Scientist: The target is a death-on-curing family toxin from a type II toxin-antitoxin system: MSSRDSHRWLRHDVVLAVHEAQIAEHGGSTGVRDPGLLESALARAKHAASYTDASVLALAALYALGIIRNHPFVDGNKRTGFVLLELFLDLNGYELDASDSDCYATIVSVASGAMSDDEFTVWVTSHAILRTT

The starting antibody Fv is: VH: QVQLVQSGAEVKKPGSSVKVSCKAFGGNFLMLFISWVRQAPGQGLEWMGRILPIYGTANYAQKFQGRVTLIADKSTNTAYMELSSLRSEDTAVYYCAGTNLLTSPRRSYIWGQGTMVTVSS VL: DIQMTQSPSSLSASVGDRVTITCRASQGRIHSRAWYQQKPEKAPKSLIYAATNLASGVPSRFSGSGSGTDFTLTISSLQPEDFATYYCQQRYGFVDTFGGGTKVEIK

A model of the two together, with the target as the first chain:
Amino acid sequence: MSSRDSHRWLRHDVVLAVHEAQIAEHGGSTGVRDPGLLESALARAKHAASYTDASVLALAALYALGIIRNHPFVDGNKRTGFVLLELFLDLNGYELDASDSDCYATIVSVASGAMSDDEFTVWVTSHAILRTT
Amino acid sequence: QVQLVQSGAEVKKPGSSVKVSCKAFGGNFLMLFISWVRQAPGQGLEWMGRILPIYGTANYAQKFQGRVTLIADKSTNTAYMELSSLRSEDTAVYYCAGTNLLTSPRRSYIWGQGTMVTVSS
Amino acid sequence: DIQMTQSPSSLSASVGDRVTITCRASQGRIHSRAWYQQKPEKAPKSLIYAATNLASGVPSRFSGSGSGTDFTLTISSLQPEDFATYYCQQRYGFVDTFGGGTKVEIK
């Protein structure tokens, strides 16, 4: 049985609020460029949980990759994707143990294709830690 | 920049409960992590727990597990800390402190002004 | 739980002195470390976050550094407004742990 029912998932309204707040903090234009690509990006993690034994850590990576690859927002896709990864980890009892500069370098690397999707997933898995309480 | 404004001082009897409020202004309440930290007279800072208002999820310091409840009310942009079974050693200033999820979970805190809670018979 | 040892518990210094305060954590989380300044009857004020980043409005005479389980706050040239109590903090697994504090007093 997949652990889909035990996971805390990112709601669509939360994803939009994160994007708007990211733009407000860091600049750029708000907005969903392609609603269908947004829905497809958010569906990747739930689909993987339904049909594979993907870990919480792998599912978190899929949130970031979905937003980065599908580019559903006008601006801020990299930043939004990474915040969604961190939020999903937090909701499910994990946090990243990596510096802001390492996180930034990694997200730029995966977005440019210098790091593969699988390499990014390994990076997330290697740097996530389980909450002690 | 967000500002956190706390409820006023309270005097409580041993065995009772206290509920301290922390209202957020000028920012996105739902995107804050809100921590609660207390300081007994002449003592250092002691972390009690934190809450993420957008989901209402909380984590508690082991010392306070079972006695403290953290609540977030998005309709009023207010976080609450409720501490039960009060004892004289719970006399302290209680602070709320917020950090912005969206810029980095490791950014500096914005602190409320503190709420003095005195527990005496 | 992470245990934090902060030293010294107090120090006396003159305006212009270089001041160093240290913390040792039972586990290292360099990018989750912070420093706070507190004056009597006031809320703490953030100085350093994520080990080395200055909080908004904090003068450049403040700096943070660290290696492994040890990390430091340095004030390169102490000013009259810097006499206060300083706390280190480390976050691990969403648990914040504070050091015991260092009171910096006028010599």

Where do they meet?

Colleague: Nothing here comes from an assay; structures and binding effects are all model predictions. Numbering runs sequentially along each chain; antibody residues carry VH or VL, and the rest are the target's. CDR-H2 covers a hydrophobic helical patch of V14, L87 and L91. VH R50 pairs with D90, and VH R106 with E86 and D100. VL lies against D97, I129 and T132.

Scientist: What happens with VH N100D/R106K plus VL G93R?

Colleague: That mutant ranks far worse, with no reliable pose. In CDR-H3, VH N100 has no steady contact, but lysine may not reproduce the two salt bridges of VH R106. The new CDR-L3 arginine could also repel R131. The causes can't be separated.

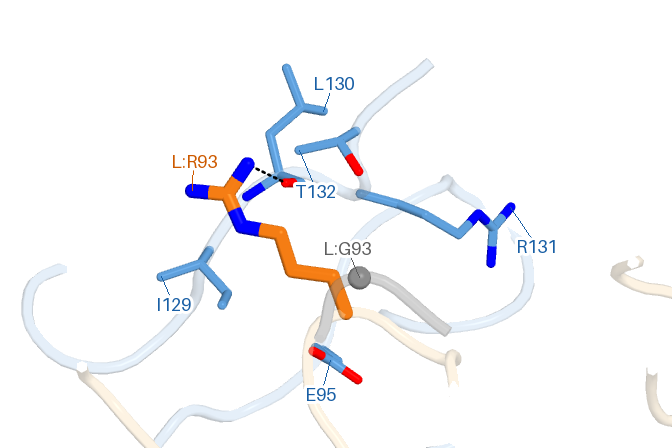
VL G93R near target E95, R131 and T132, with the old side chain gray, the new orange and target residues blue. In every panel, a dashed line is a polar contact in that particular model; the discussion ignores those that don't recur across predictions.

Scientist: And VH R50Y with VL Y92T?

Colleague: The predicted effect is strongly negative, and the pose is uncertain. Tyrosine in CDR-H2 cannot form the D90 salt bridge, and threonine offers less surface than the CDR-L3 ring resting on T132.

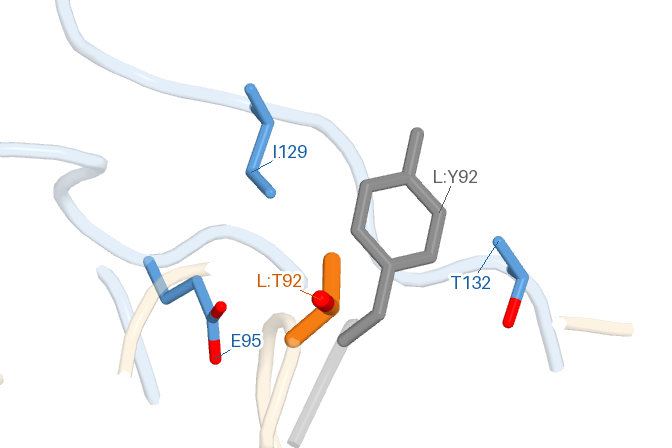
VL Y92T, overlaid on the earlier pose, near target E95, I129 and T132.

Scientist: VH I54L alone?

Colleague: It is expected to enhance affinity greatly and becomes the current lead. This CDR-H2 residue keeps V14 and adds L87, while VH L101 gains V83. Moving the branch one carbon outward probably fits the hydrophobic patch better.

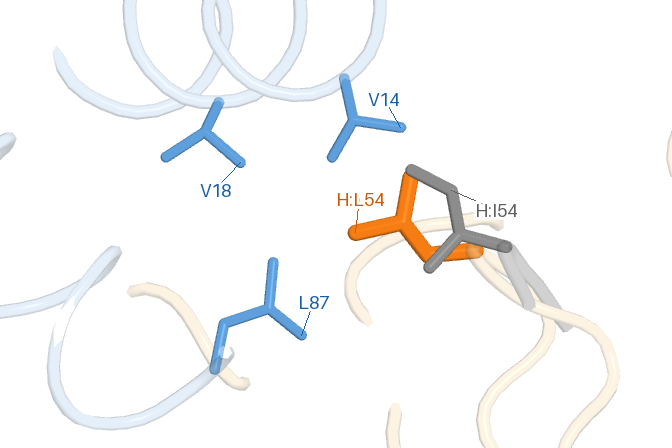
VH I54L with target V14, V18 and L87.

Scientist: How about VH Y55F with VL S32G/G93A?

Colleague: It ranks worse. Without its hydroxyl, VH F55 loses the hydrogen bonds to the W9 and R11 backbone, and it trades V14 for L10. VL A93 gains a backbone hydrogen bond to E95, while VL position 32 in CDR-L1 still makes no steady contact. The lost bonds may contribute.

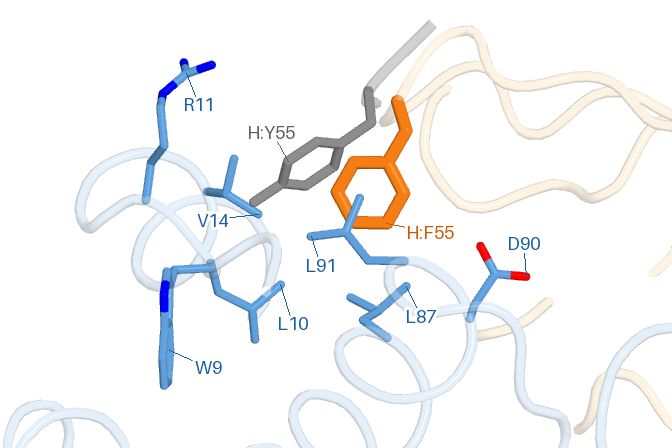
VH Y55F with target W9, L10, R11, V14 and L87.

Scientist: VH R107V with VL R29N/H31N?

Colleague: It comes out far behind in the prediction, without a dependable pose. In the current lead, VH R107 pairs with D100, VL R29 with E95 and D97, and VL H31 lies along D97 to S99. Removing two positive charges facing this acidic stretch is plausibly costly.

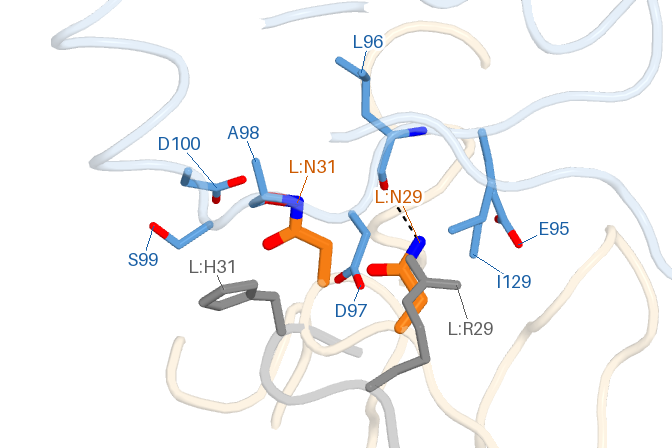
VL R29N/H31N beside target E95 to D100 and I129.

Scientist: What does VH S104N do?

Colleague: It is computed to be highly unfavorable, and no clear pose emerges. The CDR-H3 serine hydrogen-bonds to D100, and the larger amide may not fit this loop arrangement.

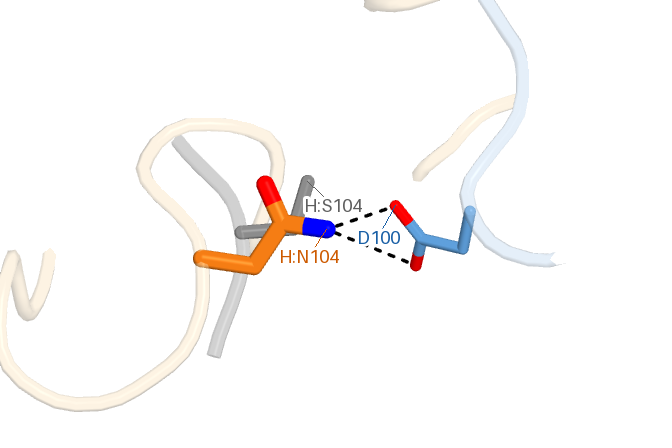
VH S104N with target D100.

Scientist: VH Y55K with VL F94Q?

Colleague: This ranks much worse, with the pose unresolved. Lysine would bring charge to the hydrophobic patch, near R11. Glutamine replaces a CDR-L3 ring lying against D90, Y94, E95 and R131. Either could matter.

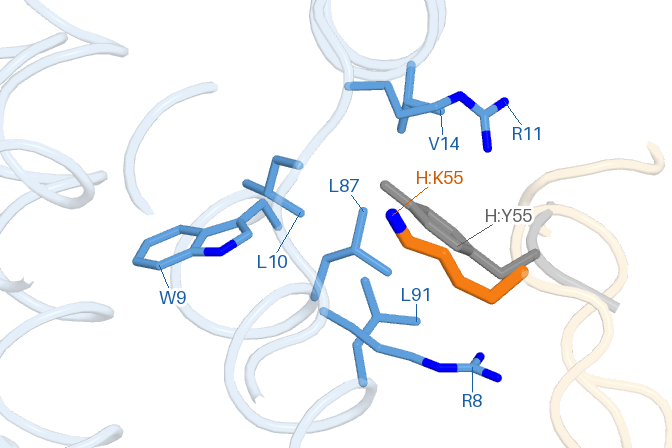
VH Y55K, overlaid on the earlier pose, near target R11, V14, L87 and L91.

Scientist: And VH P105Y?

Colleague: It is expected to reduce affinity. The proline only grazes E86. Tyrosine reaches the L96 backbone, but VH T103 loses E25 and VH S104 loses D100, so the proline may help shape CDR-H3.

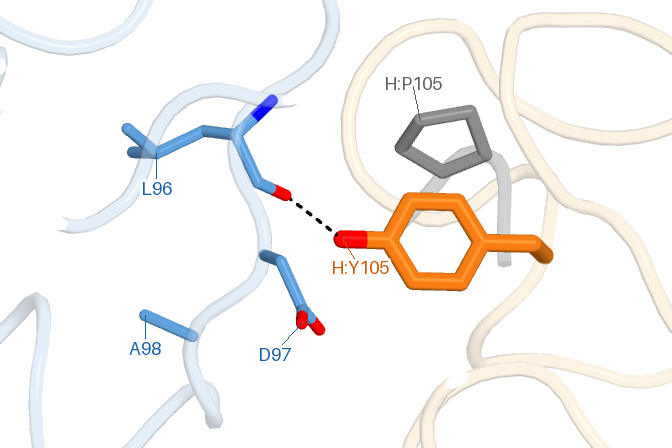
VH P105Y near target L96, D97 and A98, with the old binder overlaid on the new pose.

Scientist: What of VH L54F/N59H/L102V?

Colleague: The predicted effect is sharply negative, with no trustworthy pose. Phenylalanine may crowd V14 and L87, and valine may fall short of A21, Q22 and E25, which VH L102 covers. VH N59 in CDR-H2 merely brushes R131.

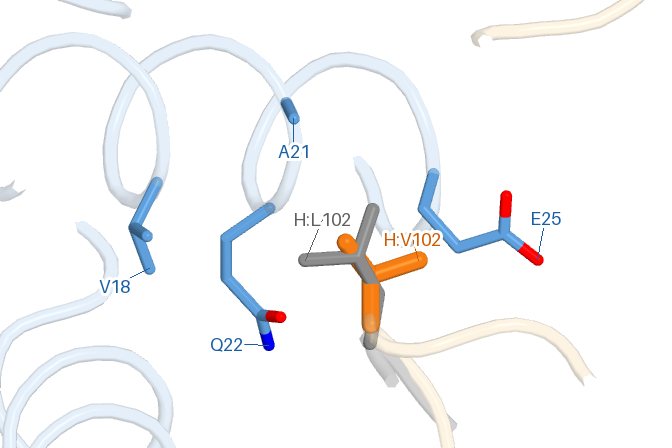
VH L102V, overlaid on the earlier pose, near target V18, A21, Q22 and E25.

Scientist: VH L54M/T103K?

Colleague: It ranks far worse and has no convincing pose. Flexible methionine may fill the V14 and L87 patch less well. Lysine would seem to suit E25, which VH T103 touches, so the contacts offer little explanation there.

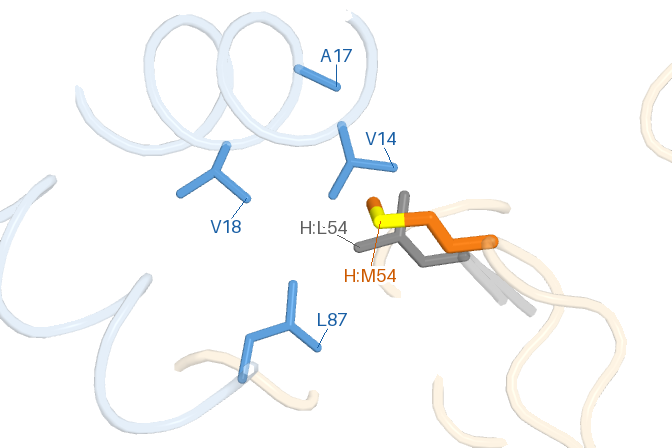
VH L54M with target V14, A17, V18 and L87.

Scientist: VH R50W/L101H/L102I?

Colleague: That is computed to be very unfavorable, leaving the pose in doubt. Tryptophan cannot form the D90 salt bridge, histidine brings polarity to V83, and isoleucine changes the shape facing A21. No single swap can be blamed.

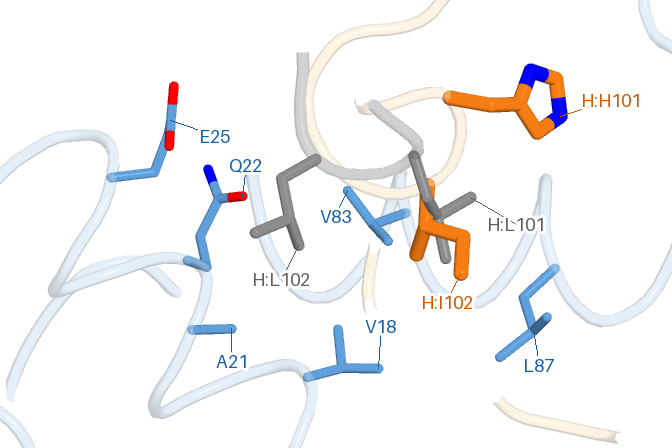
VH L101H/L102I, overlaid on the earlier pose, near target A21, Q22, V83 and L87.

Scientist: VH T103R with VL F94Q?

Colleague: It comes out ahead in the prediction and is now the current lead. The arginine adds a salt bridge to E25. The glutamine hydrogen-bonds to D90, R131 and the Y94 backbone, so an amide seems to suit this polar spot. Credit can't be divided, but this points to VH Y55K as the earlier liability.

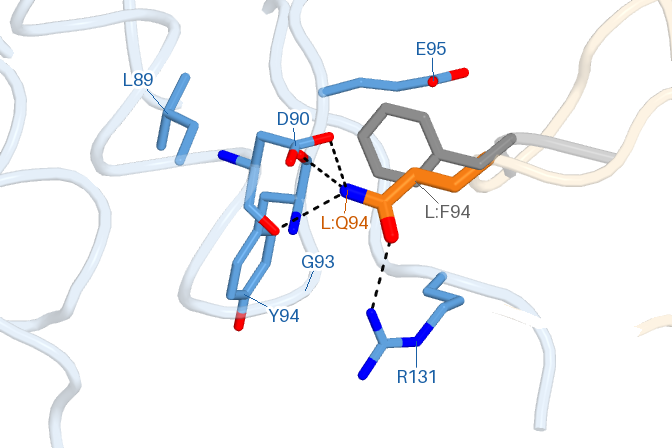
VL F94Q with target D90, Y94, E95 and R131.

Scientist: VH Y55V/S104N with VL G93A?

Colleague: The predicted effect is positive, and all three swaps join the current lead. Valine keeps V14 and L91 without tyrosine's hydrogen bonds, and alanine adds packing against R131 and T132. VH N104 gives up the D100 hydrogen bond, while VH R103 moves from E25 to E86 and the A98 backbone. That rearrangement may explain why asparagine, so costly alone, is tolerated here.

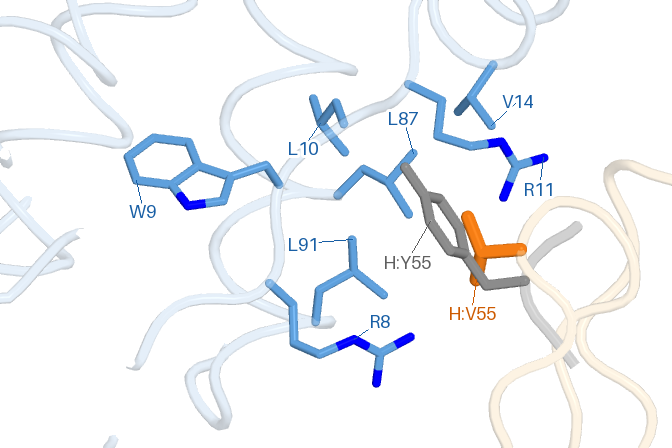
VH Y55V with target R11, V14, L87 and L91.

Scientist: And VL R29H/H31M?

Colleague: It ranks worse. Methionine preserves the CDR-L1 contacts with D97 to S99. VL H29, however, has only a hydrogen bond to E95 in place of a salt bridge, and misses the L96 backbone. VH R103 also returns from E86 to E25. Lost charge is a plausible cause.

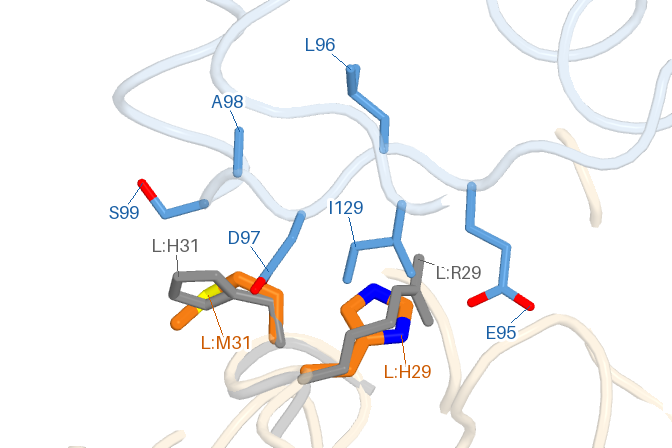
VL R29H/H31M beside target E95 to S99 and I129.

Scientist: VH L52F?

Colleague: It is expected to reduce affinity substantially. The CDR-H2 leucine scarcely reaches L87, whereas phenylalanine presses against it. Yet VL R29 trades E95 for D97, and VH R103 loses packing on E86. The extra bulk may shift the whole Fv.

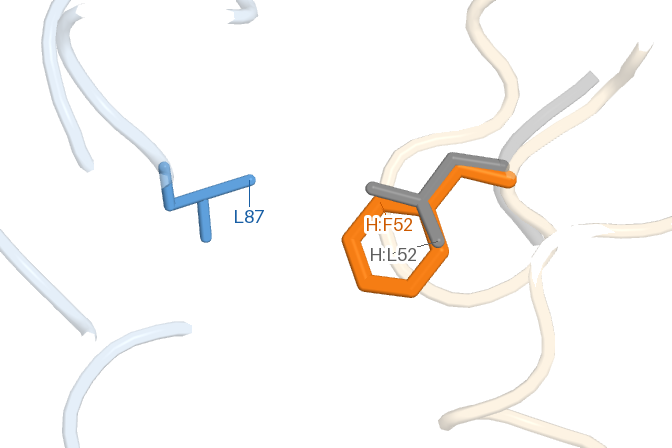
VH L52F with target L87.

Scientist: VH R107Y with VL R91I?

Colleague: It comes out behind in the prediction. VH position 107 now lacks steady contacts with either side chain. Isoleucine in CDR-L3 removes a salt bridge to E95, the likelier cost, and VH R103 loses contacts with A98, D100 and C103.

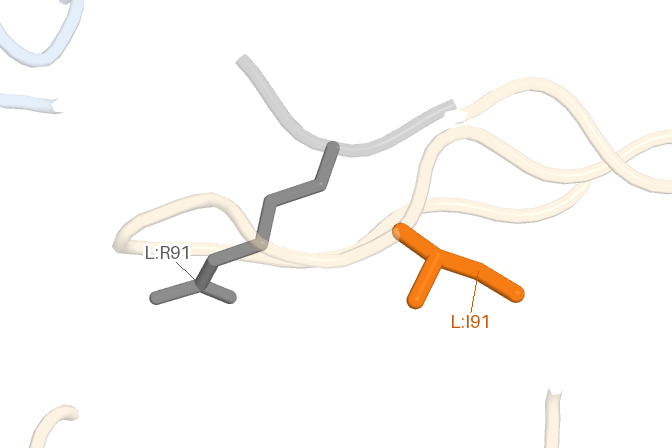
VL R91I, with the old binder overlaid on the new pose and no target residue close enough to draw.

Scientist: VH R103Q with VL I30G?

Colleague: It ranks about the same, so the current lead stays. Glutamine exchanges the E86 and D100 salt bridges for a hydrogen bond to E25, and glycine removes a faint CDR-L1 contact with D97. VL R29 also loses E95. The contacts don't explain the tie.

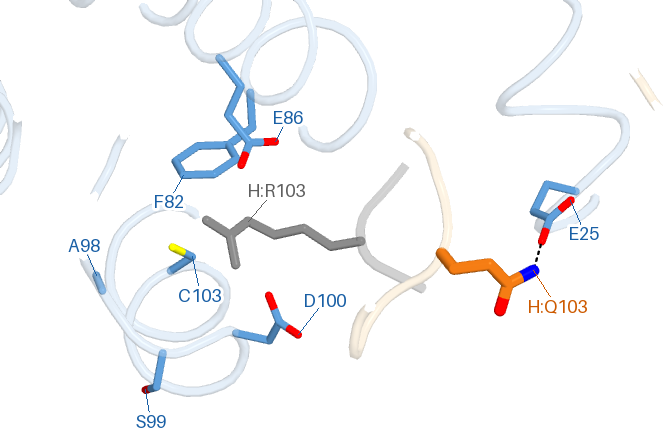
VH R103Q with target E25, E86, D100 and C103.

Scientist: Which design is best overall?

Colleague: The one carrying VH I54L/Y55V/T103R/S104N and VL G93A/F94Q. It ranks far better than the start, with a confidently predicted interface: VH: QVQLVQSGAEVKKPGSSVKVSCKAFGGNFLMLFISWVRQAPGQGLEWMGRILPLVGTANYAQKFQGRVTLIADKSTNTAYMELSSLRSEDTAVYYCAGTNLLRNPRRSYIWGQGTMVTVSS VL: DIQMTQSPSSLSASVGDRVTITCRASQGRIHSRAWYQQKPEKAPKSLIYAATNLASGVPSRFSGSGSGTDFTLTISSLQPEDFATYYCQQRYAQVDTFGGGTKVEIK

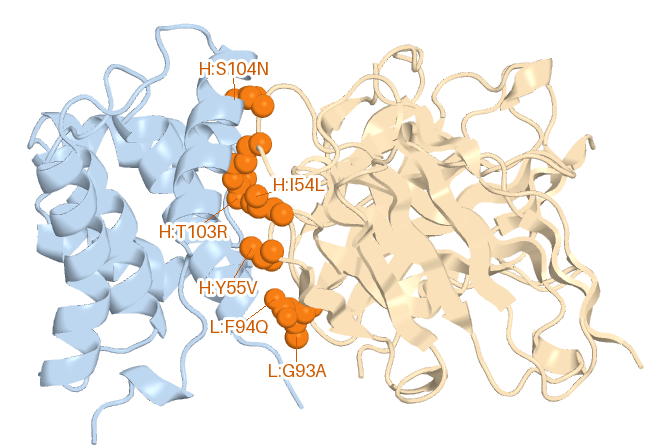
The final complex, with the target pale blue, the binder pale orange and side chains changed from the start as orange spheres.

Scientist: So what does this target want?

Colleague: The predictions favor moderately sized aliphatic side chains on its helices: leucine at VH 54 and valine at VH 55 over the V14 patch, and leucines at VH 101 and 102 against V83 and A21. VH I54L is the only gain isolated to one swap.

They also favor arginines facing acids, with VH R50 at D90 and VL R29 and R91 at E95, though these were only changed in combination. VH R103 reaches E86 and D100, but glutamine appears tolerated there. Near R131, the best design uses a small residue at VL 93 and an amide at VL 94.

They disfavor added bulk at VH 52, tyrosine at VH 105 and, less certainly, charge on the hydrophobic patch. Context matters too: VH N104 belongs to the best design, yet ranks far worse as a lone swap on an earlier lead.